Editing a minibinder against a bacterial Pleckstrin homology domain

The target is a bacterial Pleckstrin homology domain-containing protein, or one domain of it. The site considered here spans a face of its beta strands, the adjoining loops and neighbouring helices. All structures and binding effects below are computed and would need testing in the laboratory.

Target sequence: MAYVKYKELTKYFNFNKEIEIKELPKYVLDYVNDNEKIYKAYKTKRDKAVFTDKRMILFDVSVLSTVKKIHIIPYKSISTAAISFKPTKSSIFISFDSGYQMRLDFINQNADSKTELRKLYSKIMDSIL

The starting design is an 89-residue helical minibinder with no reliably modelled placement on the target: GDDDDDDLSIPELLARYERESRRFFSALLAADDDDDDDGGFNAAAAEAWLKPYVIFRKLLRRASPEEREEIKEVRKEIAEENIEMAEKS

This is the structural model for those sequences.
Amino acid sequence: MAYVKYKELTKYFNFNKEIEIKELPKYVLDYVNDNEKIYKAYKTKRDKAVFTDKRMILFDVSVLSTVKKIHIIPYKSISTAAISFKPTKSSIFISFDSGYQMRLDFINQNADSKTELRKLYSKIMDSIL
Amino acid sequence: GDDDDDDLSIPELLARYERESRRFFSALLAADDDDDDDGGFNAAAAEAWLKPYVIFRKLLRRASPEEREEIKEVRKEIAEENIEMAEKS
Repeated sequence: MAYVKYKELTKYFNFNKEIEIKELPKYVLDYVNDNEKIYKAYKTKRDKAVFTDKRMILFDVSVLSTVKKIHIIPYKSISTAAISFKPTKSSIFISFDSGYQMRLDFINQNADSKTELRKLYSKIMDSIL
Repeated sequence: GDDDDDDLSIPELLARYERESRRFFSALLAADDDDDDDGGFNAAAAEAWLKPYVIFRKLLRRASPEEREEIKEVRKEIAEENIEMAEKS
């Protein structure tokens, strides 16, 4: 049952492209602490996502546009992870201490964006200790 | 049976964790991904992923604080191996 919840989230959070941190709207920046550094930000299918030095934050505005859901995932809650590079997409697979599983799908990949994704995965793995 | 992990020492569990992790990475990297219409794990991948996860949780539950730090370092080494395998595929 827990896996079904994150499967639905994965479907709505296709990471379409990296975006510049300076382009992030105020409502995103308000969730990042003053001492927290943003490594990467992405435009997703439904909204935006940020990866900081401590956590990922997935912004999910409902299809009605008036209700925002925000999913905060501290890296320390991650038990195991894996990465794959496929022609149509690259994916980071995550299992949590709770037993939930999640897949982050990164589309529109080329060689440069795959290199950046590898670096992001390495940073996440460094932080789960 | 399936519960013979309970009799293994920490080093034996670590060795099995490494083997099951490599088995999962190989399966993940070799599979044609025809299950992405829902964005989740397919049934076989989800089952294969559970083995290293369950072993890892057993390791953390049984290990001393010093052993937990060693287990976390092994997890980091396995993650680096996963990247290396993924880049070769």

Each round edits the reference, meaning the best design so far. Edited residues and numbered helices always belong to the binder.

Round 1 changes Leu28 to Arg in helix 2 and Lys72 to Met in helix 5, and is predicted to be deleterious. Neither design settles on the target, so contacts cannot explain the result. The starting design remains the reference.

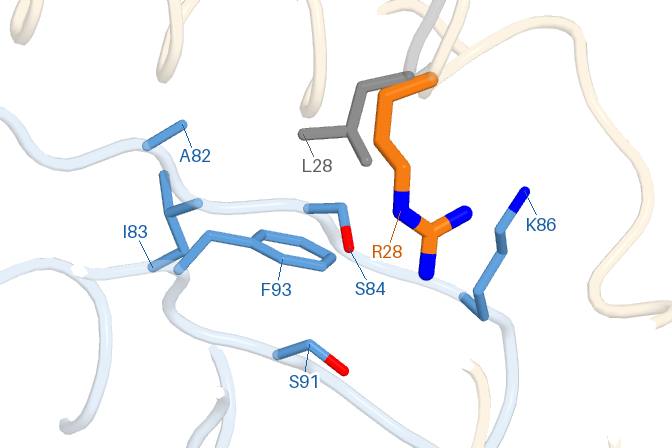
Leu28 to Arg with target Ser84, Lys86 and Phe93; the old side chain is gray, the new one orange and target residues blue. The close-ups each come from a single predicted structure, whose polar contacts are dashed; the text counts only contacts that most of the models share.

Round 2 makes Trp49 to Ser and Leu50 to Met in helix 4, with a deleterious predicted effect. A large aromatic surface is removed, but the placement stays uncertain and neither edit can be singled out. Both are discarded.

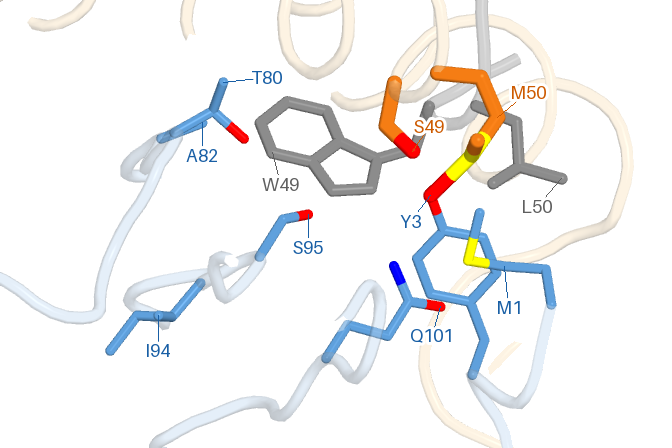
Trp49 to Ser and Leu50 to Met with target Ile94, Ser95 and Gln101.

In round 3, Leu28 to Met in helix 2 and Asn82 to Val in helix 5 are predicted to be deleterious. The pair trades a branched side chain for a flexible one and an amide for a hydrophobe. No dependable pose emerges, and the reference stands.

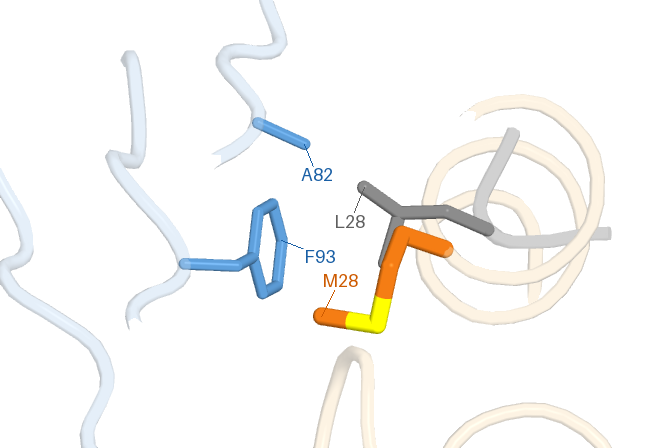
Leu28 to Met with target Ala82 and Phe93, the old binder overlaid on the new pose.

Round 4, Gly39 to Ser in helix 3, is predicted to be neutral. The serine only grazes target Lys7 and Lys11, and is not kept.

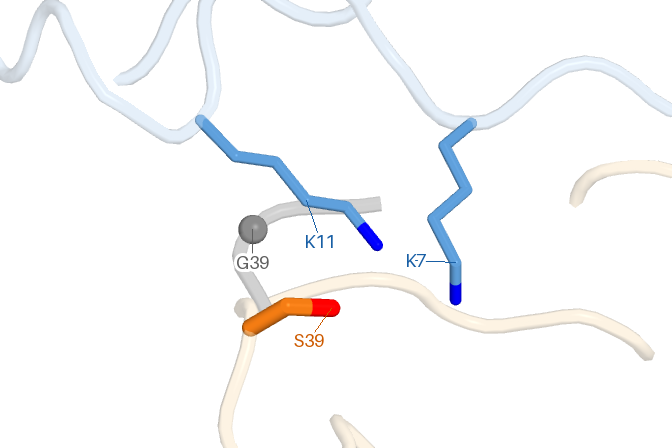
Gly39 to Ser with target Lys7 and Lys11, the old binder overlaid on the new pose.

Round 5 combines Arg57 to Glu in helix 4 with Ala86 to Arg in helix 5 and is predicted to be deleterious. One charge is reversed and another added, but without a trustworthy pose the cause is unknown. Both are dropped.

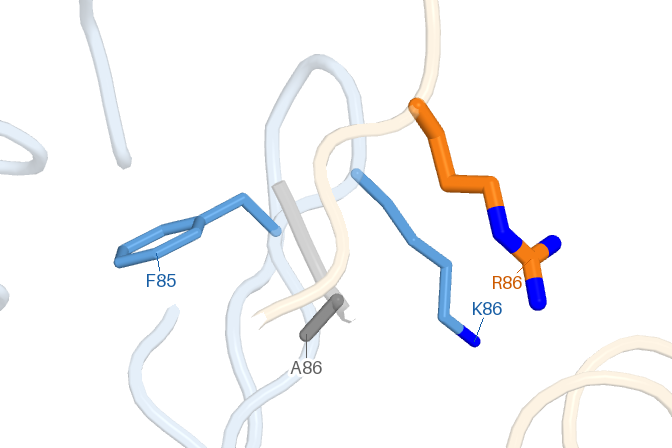
Ala86 to Arg with target Phe85 and Lys86, the old binder overlaid on the new pose.

For round 6, Asp38 to Lys in helix 3 and Ala45 to Val in helix 4, the prediction is strongly beneficial. The binder now takes up a defined position, yet neither new residue contacts the target consistently. An indirect effect on the binder's shape or charge is possible. This design becomes the reference.

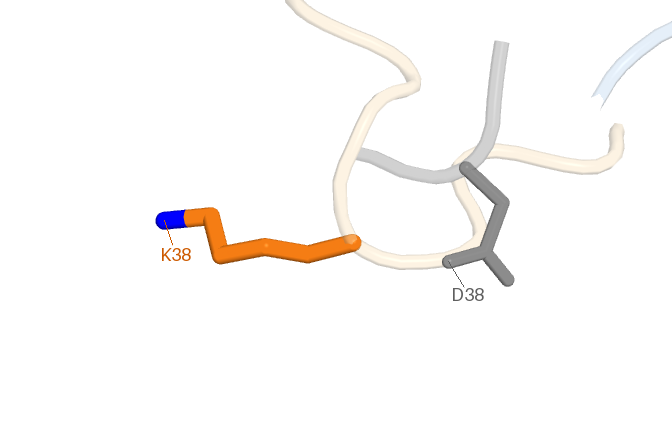
Asp38 to Lys, with no target residue near enough to draw.

Round 7 introduces Phe24 to Ile in helix 2 and Asp36 to Ser in helix 3, and is predicted to be strongly deleterious. In the reference, Phe24 rests on target Ala82 and Phe93, while Asp36 forms a salt bridge with target Arg103 and a backbone hydrogen bond to Lys7. The variant has no reliable pose and is rejected. Losing either the ring or the charge could be responsible.

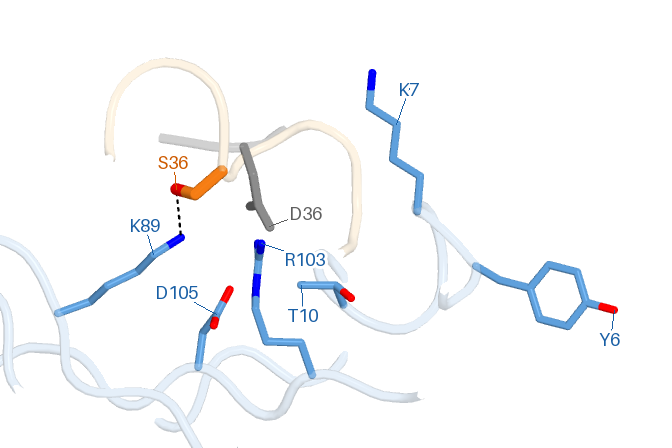
Asp36 to Ser with target Lys7, Arg103 and Asp105.

Round 8 makes Ala46 to Gly and Trp49 to Tyr in helix 4, plus Arg75 to Phe in helix 5. The predicted effect is strongly deleterious. Ala46 has no stable contact, but Trp49 lies against target Tyr6, Phe93, Ile94, Gln101 and Met102 and hydrogen-bonds to Ser95. Arg75 hydrogen-bonds to the target backbone at Ser79 and Ile128. Tyrosine covers less surface, phenylalanine cannot donate those bonds, and glycine may loosen the helix. The defined pose disappears, and the reference is retained.

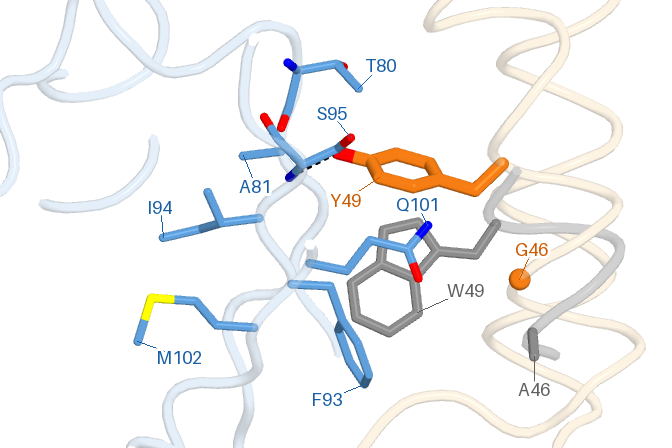
Trp49 to Tyr and Ala46 to Gly with target Phe93, Ser95, Gln101 and Met102.

Round 9 pairs Trp49 to Ser in helix 4 with Asn82 to Gln in helix 5 and is predicted to be deleterious. Serine replaces the indole's broad packing with a hydrogen bond to target Gln101. Glutamine keeps the asparagine's bond to the backbone of target Ile83 but loses the one to Tyr121. Binder Phe24 also leaves target Phe93. Reduced burial is a plausible cause, and neither edit is adopted.

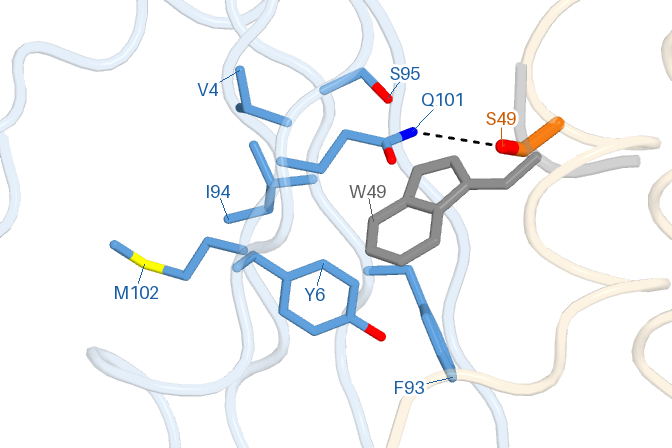
Trp49 to Ser with target Phe93, Ser95, Gln101 and Met102.

In round 10, Asp32 to Pro in the loop before helix 3 and Lys38 to Glu within that helix are predicted to be beneficial. Neither position engages the target steadily before or after, so contacts do not account for the gain, although proline may stiffen the loop. Both edits enter the reference.

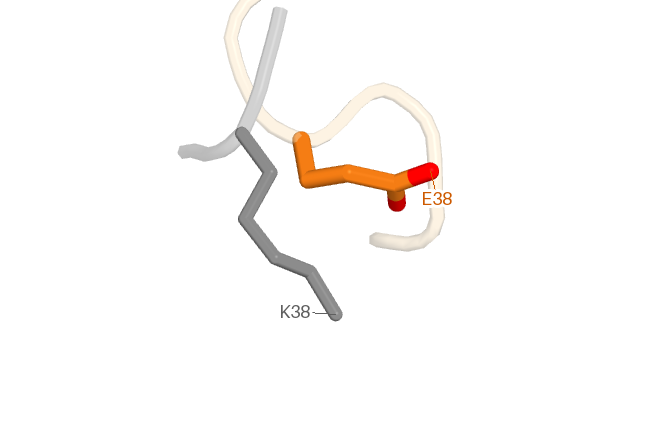
Lys38 to Glu, with no target residue within drawing distance.

Round 11, Asp36 to Glu in helix 3 with Tyr53 to His in helix 4, has a deleterious predicted outcome. Position 36 now lacks a lasting contact with either side chain. Tyr53 packs against target Ser79, Ser95 and Gly99 and hydrogen-bonds to the backbone of Phe96 and Gly99, whereas histidine engages only Ser95. The reference is unchanged.

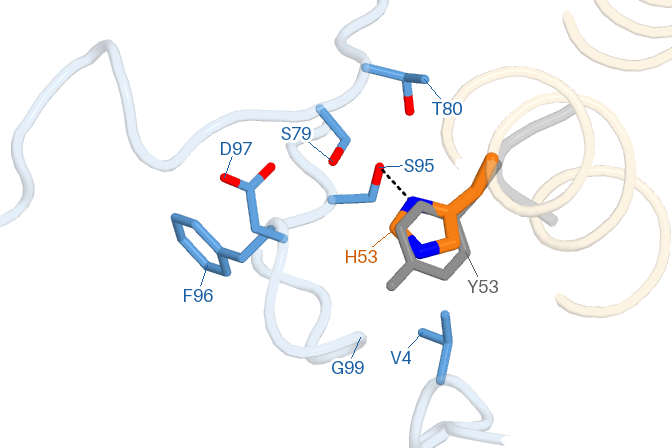
Tyr53 to His with target Ser79, Ser95, Phe96 and Gly99.

Round 12 makes Tyr53 to His alone and is predicted to be deleterious. Histidine again reaches only target Ser95, and binder Glu87 loses its packing against target Arg118. This isolates a cost at position 53, probably because the shorter ring cannot reach the backbone groups that the tyrosine hydroxyl does. Tyrosine stays.

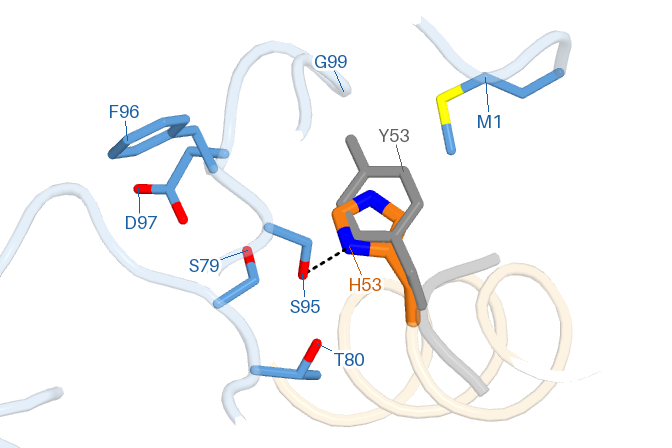
Tyr53 to His with target Ser95, Phe96 and Gly99.

Round 13 changes Asp33 to Glu and Asp36 to Glu in helix 3, and the prediction is neutral. Like the aspartate, Glu33 lies against target Lys86 and Pro87 and hydrogen-bonds to Thr88, on which it now also packs. Glu36 merely brushes target Lys89 and Arg103. The chemistry is little altered, and the pair is set aside.

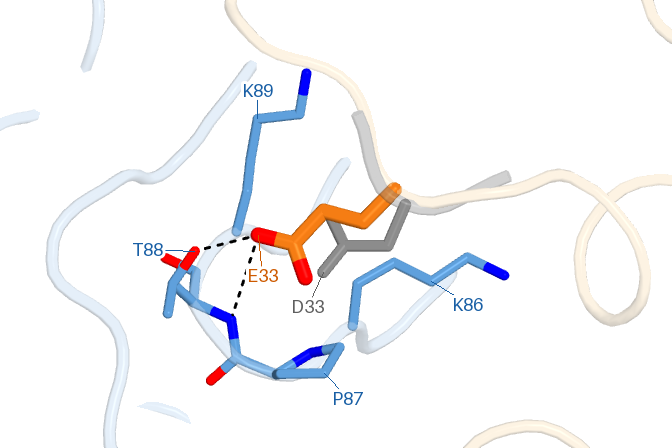
Asp33 to Glu with target Lys86, Pro87 and Thr88.

In round 14, Ala79 to Thr in helix 5 is predicted to be beneficial. Both side chains pack against target Met125, so the larger, branched threonine may simply fill the space better. It is carried forward.

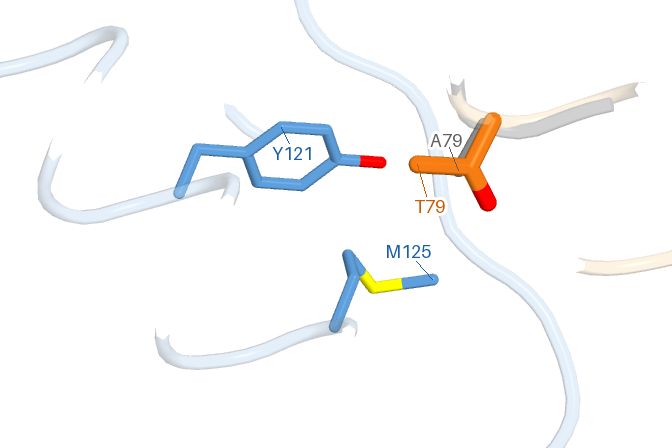
Ala79 to Thr with target Tyr121 and Met125.

Round 15 combines Asp37 to His in helix 3 with Tyr53 to Val and Phe56 to Gln in helix 4, and is predicted to be strongly deleterious. Position 37 loses a faint contact with target Lys11. Val53 hardly reaches the target and lacks the tyrosine's backbone bonds. Gln56 hydrogen-bonds to target Ser79 but gives up the phenylalanine's packing on Ser79 and Thr80. New contacts elsewhere, including a salt bridge from binder Asp35 to target Arg103, apparently cannot offset the missing rings. The variant is discarded.

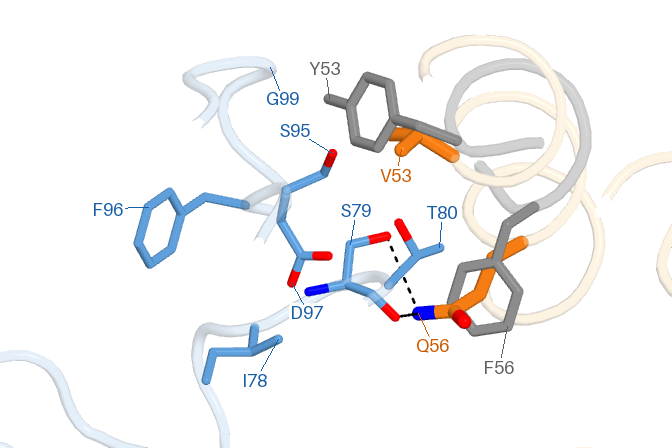
Tyr53 to Val and Phe56 to Gln with target Ser79, Thr80 and Ser95.

Round 16 makes Phe25 to Val in helix 2, with Arg75 to Phe and Glu87 to Leu in helix 5. A strongly deleterious effect is predicted. In the reference, Phe25 packs on target Ala82, Arg75 bonds to the backbone of target Ser79, and Glu87 forms a salt bridge with target Arg118. The hydrophobic replacements can make neither polar interaction, though blame cannot be apportioned among the edits. The pose becomes unreliable, and the reference holds.

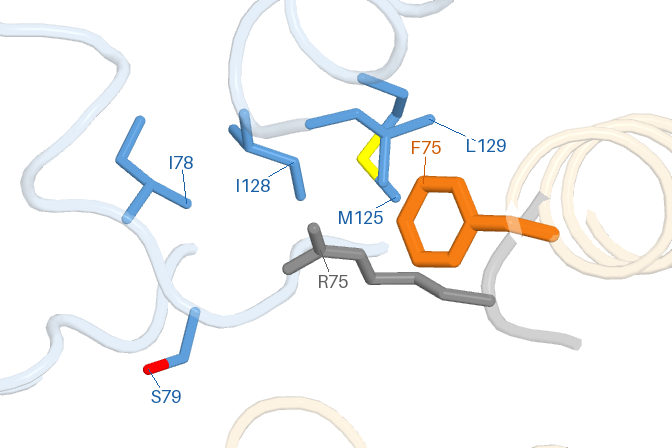
Arg75 to Phe with target Ser79, Met125 and Ile128.

For round 17, Asp36 to Glu in helix 3 and Glu87 to Asp in helix 5 are predicted to be neutral. Position 36 remains without a steady partner. Asp87 gives up packing on target Phe85 and Arg118 but preserves the salt bridge, suggesting that charge matters more than length here. Neither edit is kept.

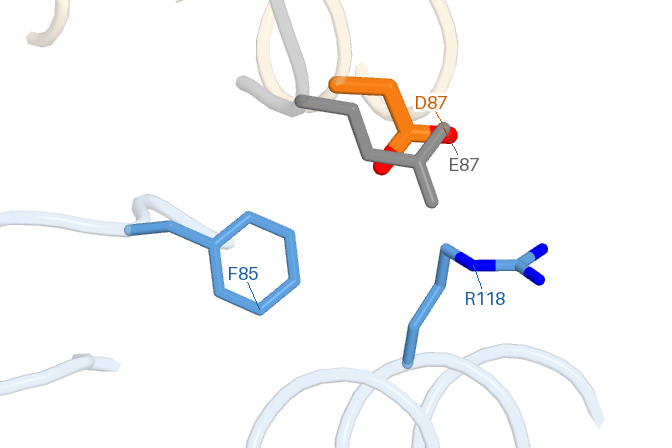
Glu87 to Asp with target Phe85 and Arg118.

Round 18 brings together Leu29 to Val in helix 2, Asp33 to Glu in helix 3 and Ala46 to Val in helix 4, and is predicted to be beneficial. Val29 retains the backbone hydrogen bond to target Lys86. Glu33 loses packing on target Thr88 but keeps its bonds there and adds one to the backbone of Lys89. Val46 makes no steady contact, although binder Leu50 and Val54 now meet target Gln101 and Met1, respectively. Helix 4 may sit more closely, but no single edit can be credited. All three join the reference.

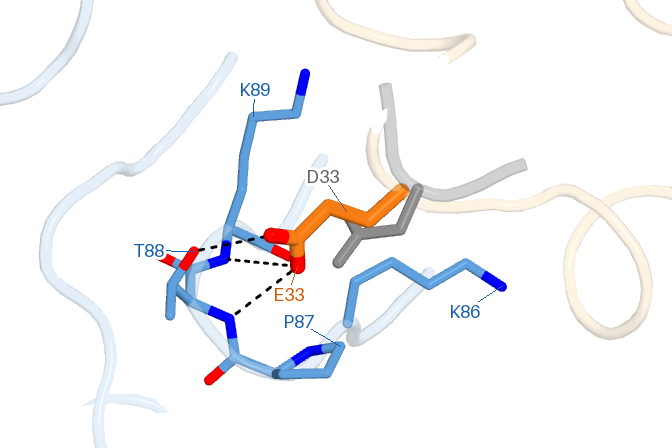
Asp33 to Glu with target Lys86, Pro87, Thr88 and Lys89.

Round 19, Asp36 to Glu in helix 3, is predicted to be neutral. The aspartate only skims target Lys89 and Arg103. Glutamate forms a salt bridge with Lys89 but also approaches target Asp105, whose like charge may cancel the gain. The aspartate is retained.

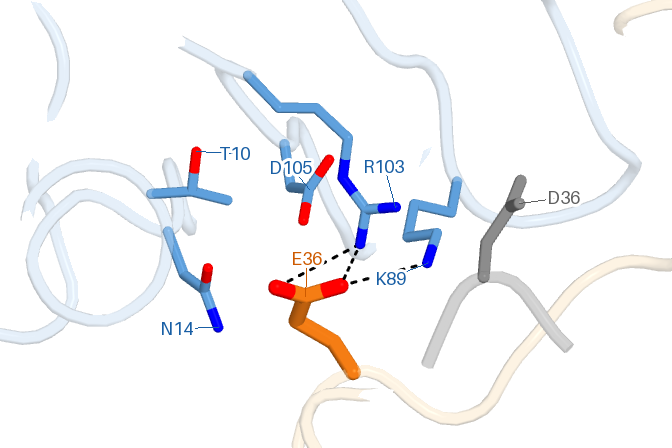
Asp36 to Glu with target Lys89, Arg103 and Asp105, the old binder overlaid on the new pose.

The best design overall is that of round 18, which has a confidently modelled interface and is predicted to be far better than the start. It carries Leu29 to Val, Asp32 to Pro, Asp33 to Glu, Asp38 to Glu, Ala45 to Val, Ala46 to Val and Ala79 to Thr.

Its sequence is: GDDDDDDLSIPELLARYERESRRFFSALVAAPEDDDDEGGFNAAVVEAWLKPYVIFRKLLRRASPEEREEIKEVRKEITEENIEMAEKS

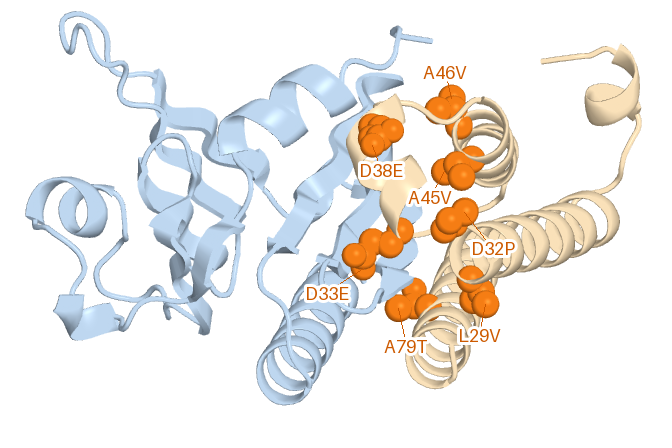
The whole final complex, with the target pale blue, the binder pale orange and side chains that differ from the start as orange spheres.

The predictions favor a binder that covers the target's strands with large hydrophobic side chains. Binder Phe24, Phe25, Leu28, Val45 and Trp49 cover the patch around target Ala82 and Phe93, and binder Phe56 rests on target Ser79 and Thr80. Position 53 has the most direct evidence, favoring a tyrosine that both packs and bonds to the target backbone at Phe96 and Gly99. Threonine is preferred to alanine at binder position 79, against target Met125.

Polar residues surround this core. Binder Arg75 and Asn82 bond to the target backbone, Arg57 pairs with target Asp97, and Glu33 engages the loop around target Thr88. Either acid appears to serve at position 87, opposite target Arg118, while lengthening the acid at position 36 brings no predicted gain. The models argue against shrinking the aromatic residues or replacing Arg75 and Glu87 with hydrophobes, although, apart from Tyr53, that evidence comes from combined edits.